The target is a protein from Alphaproteobacteria containing a T6SS transcription factor RovC-like DNA binding domain, and its sequence may represent just one domain: MGQKTSSFLDEPPISQSLTSYDREHMALYLRLLDSARDGAAWQEAVQVIFGLDPSHDPQRCRHVHDTHLARARWMTEQGYRELTRPPH

The starting design is an antibody Fv, with a heavy and a light variable domain: VH: EVQLVESGAEVKKPGSSVKVSCKASGDTFSNFAISWVRQAPGQGLEWMGGIIPVFDAANYAQKFQGRVTITADESTSTAYMELSSLRSEDTAVYYCARTSFEIGGGRLVFYPMDVWGQGTTVTVSS VL: QSALTQPASVSGSLGQSVTISCTGSSSDVRANSYVSWYQQHPGKAPNLMIYDDERPSGVSNRFSGSKSGNTASLTISGLQAEDEADYYCSSVVGLLRYVFGGGTKLTVL

Binder residues carry the prefix H: or L: for the heavy or light chain, and target residues have no prefix. Numbering runs sequentially along each chain, not by an antibody scheme. All structures, and the direction of every change in binding, are computed predictions that no measurement has confirmed.

The site is largely helical. From CDR-H2, H:Phe55 rests on Met26, Met75 and Leu83, with H:Val54 against Leu83 and H:Ala57 against Ala27. H:Asn31 of CDR-H1 meets Thr84. In CDR-H3, H:Ile103 lies against Thr76 and Tyr80, while the backbones of H:Gly104 and H:Gly106 hydrogen-bond to Thr76. L:Leu95 of CDR-L3 touches Leu30, Leu33, Asp34 and Arg37, and its backbone hydrogen-bonds to Asp34.

Round 1 introduces H:p.Val109Asp in CDR-H3, and predicted affinity rises. The valine has no lasting contact with the target, whereas the aspartate forms a salt bridge with Arg37. Next door, H:Leu108 gains packing against Leu30 and a backbone hydrogen bond to Arg37, although L:Leu95 loses touch with Leu33 and Arg37. Giving the target's arginine an acidic partner probably drives the gain. The mutation is carried forward.

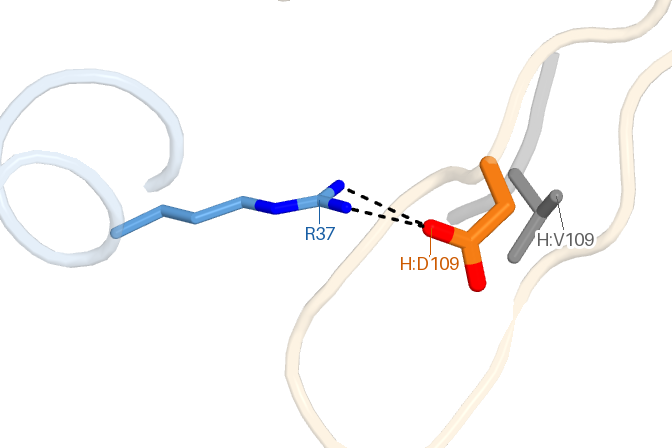
H:p.Val109Asp beside Arg37, with the old side chain in gray, the new one in orange and the target in blue. Dashes in these pictures mark polar contacts in a single prediction; only those that persist from model to model count as bonds in the text.

In round 2, H:p.Ser30Asp in CDR-H1 is predicted to impair binding. The serine only grazes Leu83, Thr84 and Arg85, while the aspartate packs against Thr84 and hydrogen-bonds to the backbone of Arg85. These added contacts do not explain the loss, though they may fail to repay the cost of stripping water from a carboxylate. Serine stays.

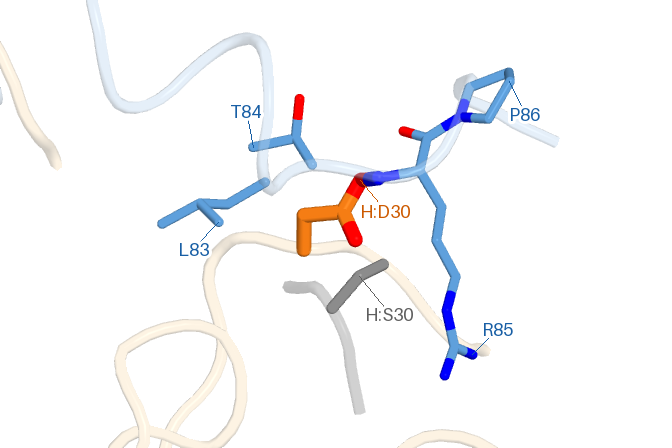
H:p.Ser30Asp with target residues Leu83, Thr84, Arg85 and Pro86.

Round 3 tests L:p.Gly94Lys in CDR-L3, which is inferior by the score to the best design so far. Where the glycine brushes Asp34, the lysine reaches Asp38 and forms a salt bridge. A new charge pair is not automatically a net gain, perhaps because tethering a long, flexible side chain has its own price. The variant is set aside.

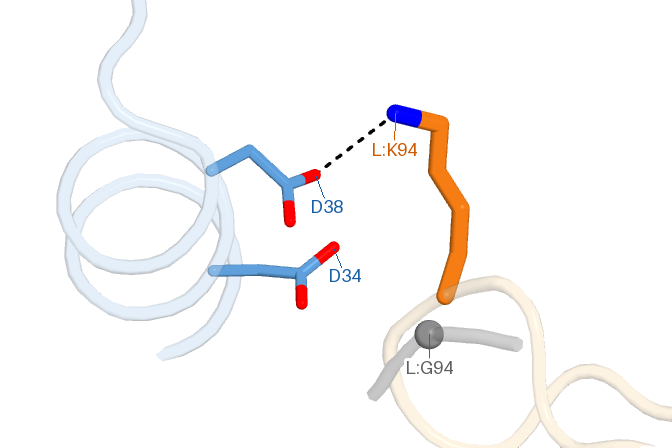
L:p.Gly94Lys near the target's Asp34 and Asp38.

With H:p.Ser100Thr in round 4, predicted affinity is essentially unchanged. Neither residue at this CDR-H3 position holds a contact with the target, so the extra methyl group appears to have little to act on. The mutation is not adopted.

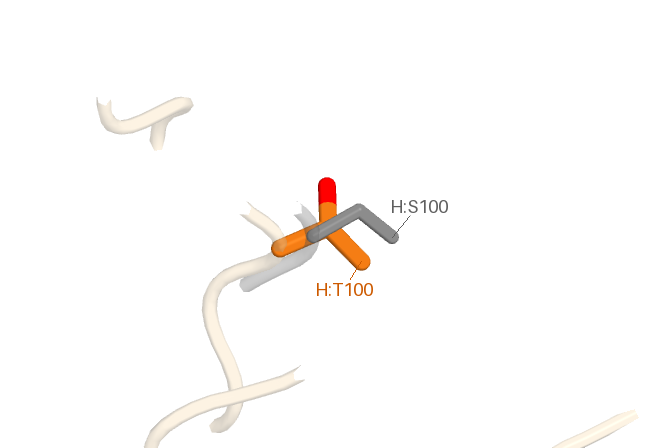
H:p.Ser100Thr, with no target residue close enough to draw.

Round 5 tries H:p.Ser30Arg, and predicted affinity falls sharply. The arginine settles against Thr84, in place of the serine's faint contacts with Leu83, Thr84 and Arg85, and H:Leu108 loses its backbone hydrogen bond to Arg37. Since both charges fare worse here, the serine may suit this spot by being small and neutral. It is retained.

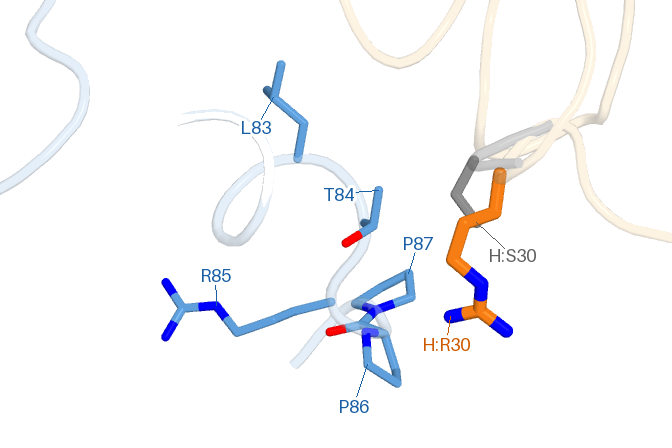
H:p.Ser30Arg alongside the target stretch from Leu83 to Pro87.

In round 6, H:p.Ile103Leu makes the design far less likely to bind, by the model, and is rejected. The isoleucine lies against Thr76 and Tyr80, but the leucine variant cannot be placed reliably on the target, so its contacts are unknown. The two residues are isomers, which suggests that shape matters here as well as hydrophobicity.

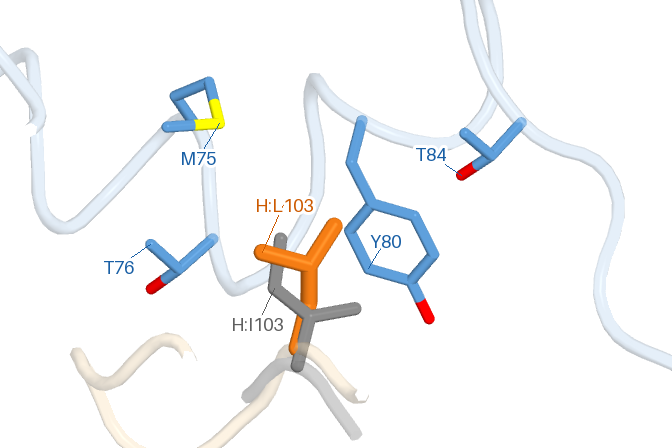
H:p.Ile103Leu with the target's Met75, Thr76, Tyr80 and Thr84.

Round 7 brings H:p.Gly104Phe, which is predicted to impair binding severely. In the best design so far, the glycine skims Thr76 and Glu77; with phenylalanine, no dependable arrangement of the complex emerges. There may be no room for a ring, or CDR-H3 may need a backbone conformation that glycine adopts most easily. Glycine is kept.

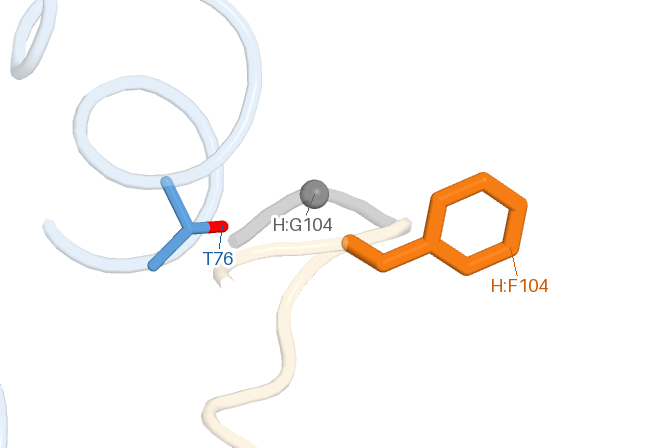
H:p.Gly104Phe next to the target's Thr76.

H:p.Ile103Trp, in round 8, is far inferior by the score and is discarded. The isoleucine's packing against Thr76 and Tyr80 again gives way to a complex too uncertain to read. With both an isomer and a much larger aromatic residue faring badly, the position seems to call for isoleucine's compact, beta-branched shape.

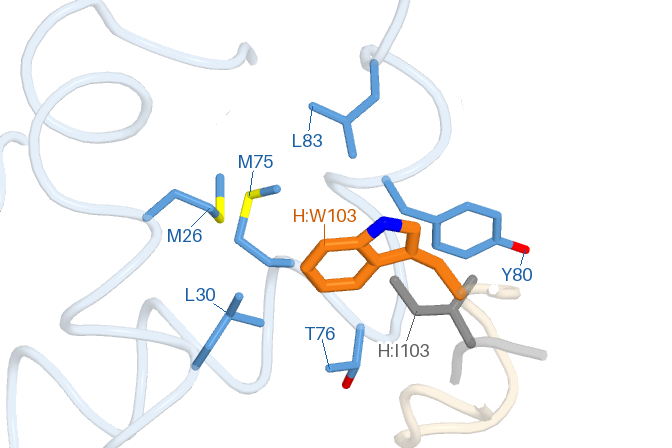
H:p.Ile103Trp among target residues Met26, Leu30, Met75, Thr76, Tyr80 and Leu83.

Round 9 combines H:p.Phe55Tyr with H:p.Arg107Leu, and predicted affinity drops steeply. Beforehand, H:Phe55 sits on Met26, Leu30, Met75 and Leu83, and H:Arg107 of CDR-H3 lies near the similarly charged Arg37. Afterwards, the binder's placement is in doubt. A hydroxyl could be costly in so nonpolar a patch, but the two mutations cannot be judged separately. Neither is kept.

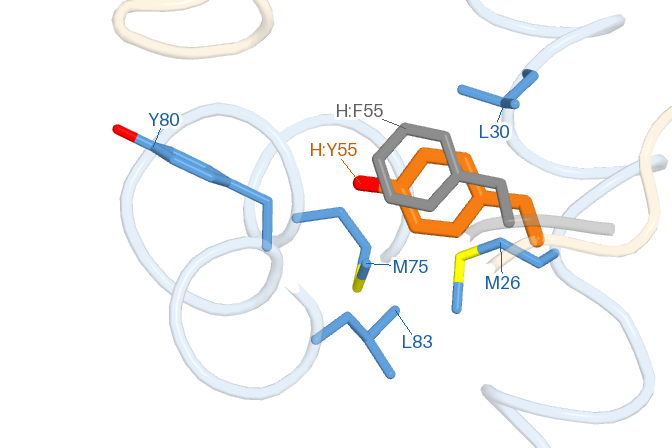
H:p.Phe55Tyr with the target's Met26, Leu30, Met75, Tyr80 and Leu83.

In round 10, L:p.Arg30Gly in CDR-L1 leaves the design less likely to bind, by the model. The arginine forms salt bridges with Asp34 and Asp38 and leans on Arg37 despite their shared charge; glycine keeps none of this. H:Leu108 also loses its contacts with Leu30 and Arg37, while L:Leu95 regains Leu33 and H:Arg107 is no longer close to Arg37. The lost interactions apparently outweigh any relief from repulsion, and the arginine stays.

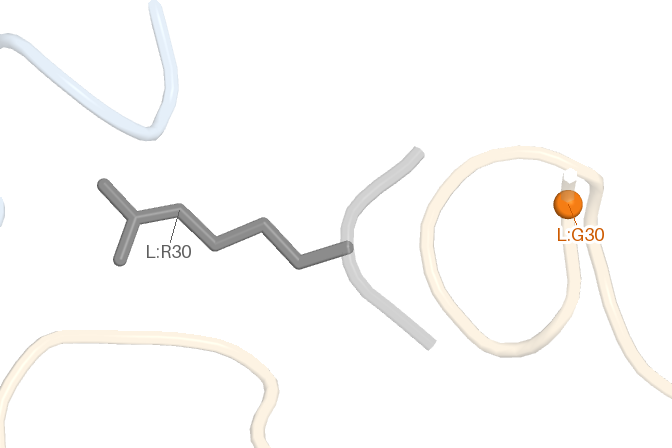
L:p.Arg30Gly, with the old binder laid onto the new pose and no target residue near enough to draw.

Round 11 makes the single mutation H:p.Phe55Ile, and predicted affinity falls a long way. The ring spans Met26, Leu30, Met75 and Leu83, whereas the isoleucine variant yields no trustworthy binding geometry. Methionines pack well against aromatic faces, and a shorter, branched side chain probably cannot cover the same surface. Phenylalanine remains.

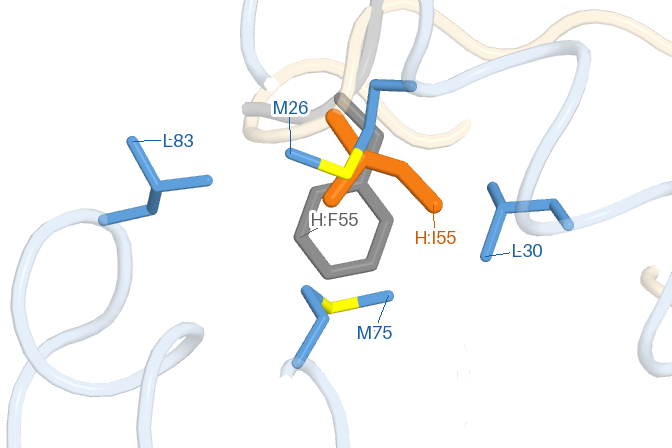
H:p.Phe55Ile, with the variant laid onto the earlier design's pose, near the target's Met26, Leu30, Met75 and Leu83.

Round 12 pairs H:p.Arg107Gly with L:p.Ala31Gly, and the result is inferior by the score. H:Gly107 replaces the like-charge encounter with a backbone hydrogen bond to Arg37, but H:Gly106 loses one to Thr76. The CDR-L1 position has no stable target contact before or after. Two extra glycines may loosen the loops, though the share of each is unknown. Both are dropped.

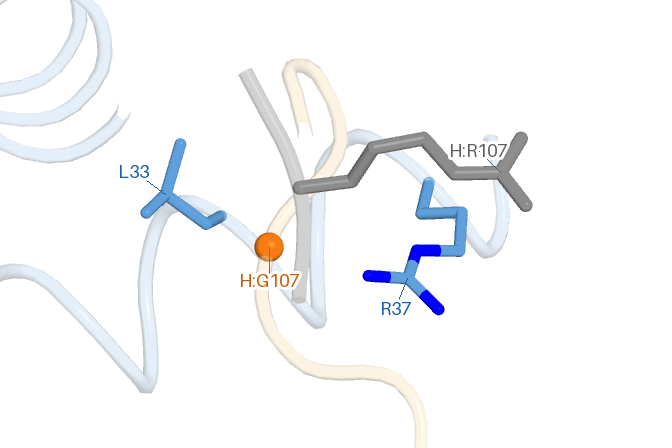
H:p.Arg107Gly near the target's Leu33 and Arg37.

In round 13, L:p.Leu95Ala is predicted to impair binding and is not retained. Like the leucine, the alanine touches Leu30 and Asp34 and makes a backbone hydrogen bond to Asp34. The partners are the same, so the likely difference is that a lone methyl group buries less of their surface.

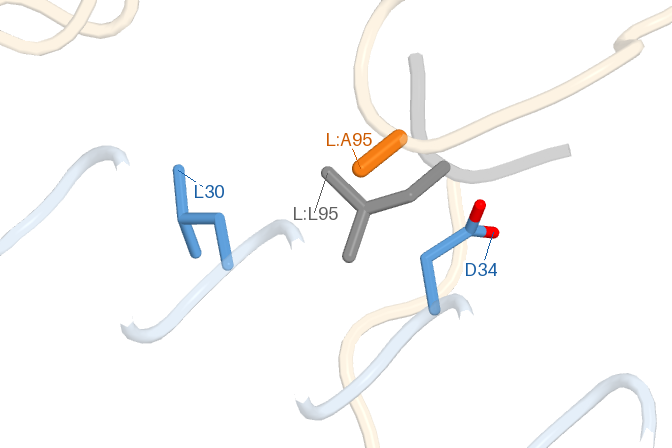
L:p.Leu95Ala with the target's Leu30 and Asp34.

Round 14 applies L:p.Gly94Lys and L:p.Leu95Ile together, and the design is more likely to bind, by the model. In place of the glycine's glancing contact, L:Lys94 packs against Asp34 and forms a salt bridge with Asp38. L:Ile95 preserves the leucine's contacts and adds Met1. Elsewhere, H:Ser30 gains packing against Arg85, and H:Leu108 loses its hydrogen bond to Arg37. The lysine alone fares worse in round 3, so the isoleucine makes the difference in its presence, either on its own merits or by helping to seat its neighbour. Both mutations join H:p.Val109Asp in the best design so far.

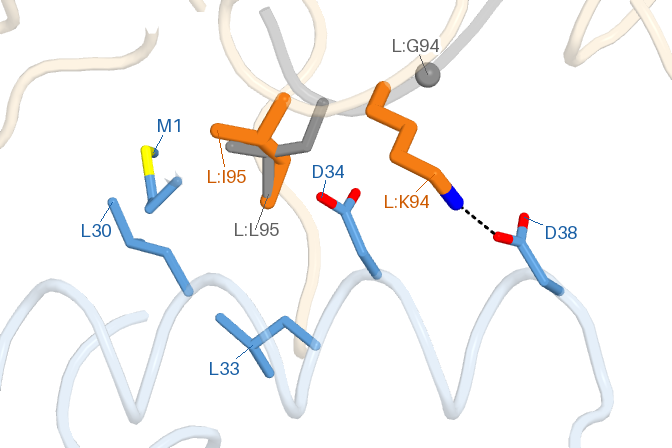
L:p.Gly94Lys and L:p.Leu95Ile with the target's Met1, Leu30, Leu33, Asp34 and Asp38.

H:p.Ser30Val and H:p.Asn59Trp arrive together in round 15, and predicted affinity falls heavily. The valine gives up the serine's packing against Thr84 and Arg85. In CDR-H2, the asparagine touches Met1 and hydrogen-bonds to its backbone, while the tryptophan merely brushes Gln3. Either loss could be responsible, and the pair is rejected.

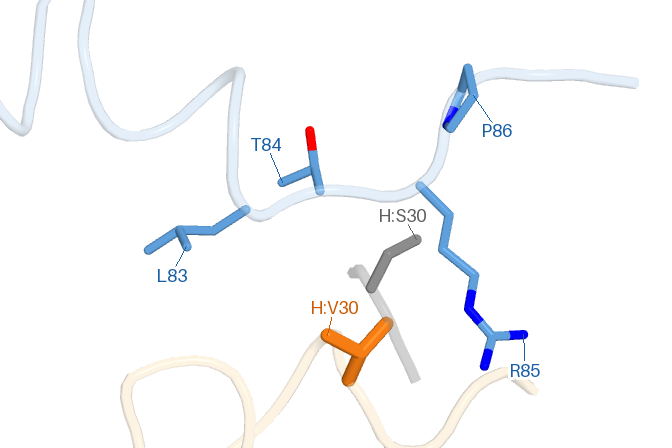
H:p.Ser30Val beside target residues Leu83, Thr84, Arg85 and Pro86.

Round 16 tests H:p.Val54Ile, which is predicted to improve binding. Both residues rest against Leu83, so no new partner is involved. Isoleucine keeps valine's beta branch and adds one carbon, plausibly filling out an existing hydrophobic contact. The mutation is carried forward.

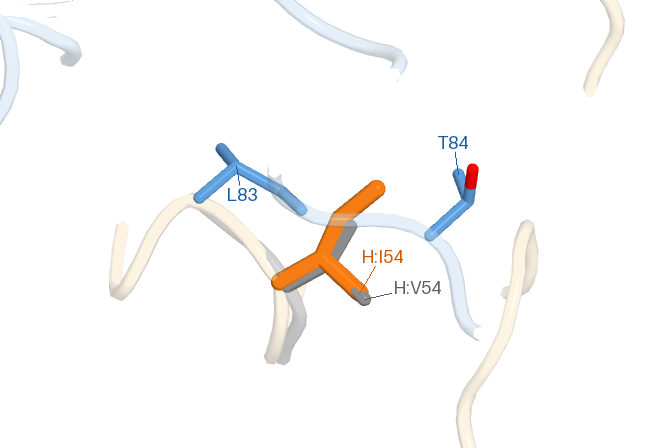
H:p.Val54Ile with the target's Leu83 and Thr84.

Round 17 repeats H:p.Ser100Thr on this new background, and it is about level by the score. Neither serine nor threonine engages the target. L:Arg30 is no longer close to the like charge of Arg37, but this brings no clear benefit, and the best design so far stands.

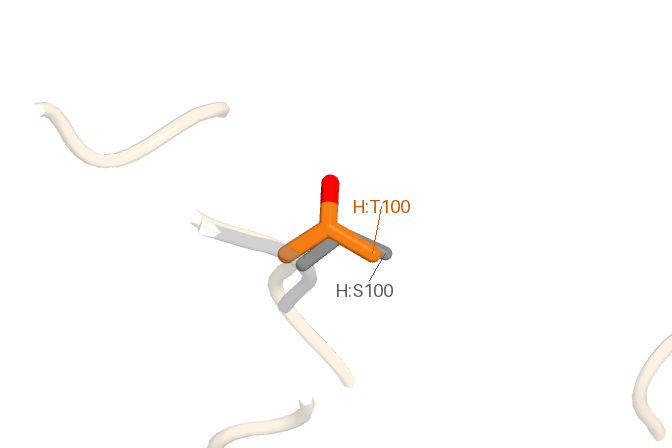
H:p.Ser100Thr on the updated design, with no target residue within drawing range.

In round 18, H:p.Thr99Val with H:p.Arg107Gln, both in CDR-H3, lowers predicted affinity. Neither H:Thr99 nor its replacement makes a sustained target contact. The glutamine removes the like charge near Arg37 and makes a backbone hydrogen bond to Thr76, while H:Leu108 gains packing against Thr76 and a backbone hydrogen bond to Arg37. These favorable-looking contacts leave the decline unexplained. Neither mutation is kept.

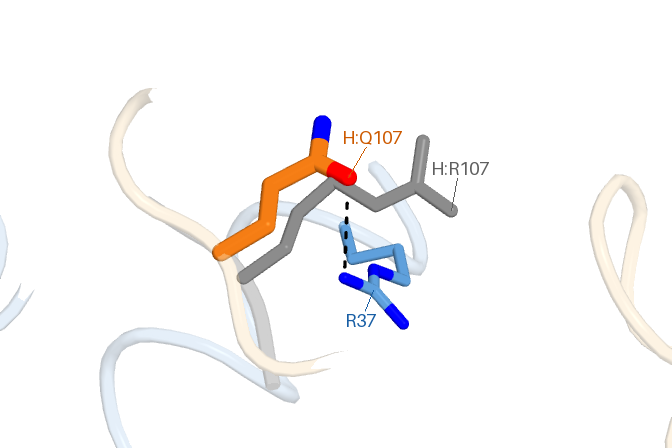
H:p.Arg107Gln near the target's Arg37.

The best design overall comes from round 16 and carries H:p.Val54Ile, H:p.Val109Asp, L:p.Gly94Lys and L:p.Leu95Ile. It is far superior to the start by the score, and its interface is modelled with confidence.

Its sequence is: VH: EVQLVESGAEVKKPGSSVKVSCKASGDTFSNFAISWVRQAPGQGLEWMGGIIPIFDAANYAQKFQGRVTITADESTSTAYMELSSLRSEDTAVYYCARTSFEIGGGRLDFYPMDVWGQGTTVTVSS VL: QSALTQPASVSGSLGQSVTISCTGSSSDVRANSYVSWYQQHPGKAPNLMIYDDERPSGVSNRFSGSKSGNTASLTISGLQAEDEADYYCSSVVKILRYVFGGGTKLTVL

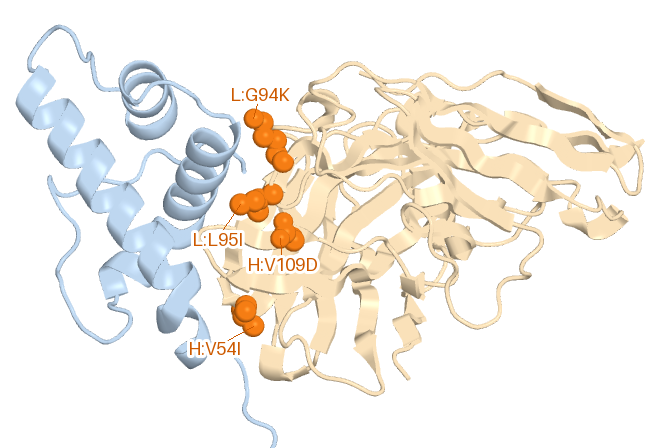
The whole final complex, with the target in pale blue, the binder in pale orange and the side chains that differ from the start as orange spheres.

Against this target, the predictions favor a closely fitted hydrophobic centre. That means phenylalanine at H:55 over Met26, Leu30, Met75, Tyr80 and Leu83, isoleucine at H:54 against Leu83, and isoleucine at H:103 against Thr76 and Tyr80. Around them, H:Ala57 meets Ala27, H:Leu108 covers Leu30, and the backbone of H:Gly106 hydrogen-bonds to Thr76. On the charged part of the site, they favor complementary partners: aspartate at H:109 for Arg37, and L:Arg30 and L:Lys94 for Asp38, with the lysine accompanied by L:Ile95 against Leu30 and Asp34.

The predictions disfavor reshaping H:Phe55 or H:Ile103, putting a bulky residue at H:Gly104, charging H:Ser30, and trimming L:Arg30 or the side chain at L:95. H:Arg107 looks like an easy repair because it sits near Arg37, yet every variant replacing it fares worse, always alongside a second mutation that clouds the cause. Here, an added contact or a relieved repulsion is worth keeping only when predicted binding improves for the design as a whole.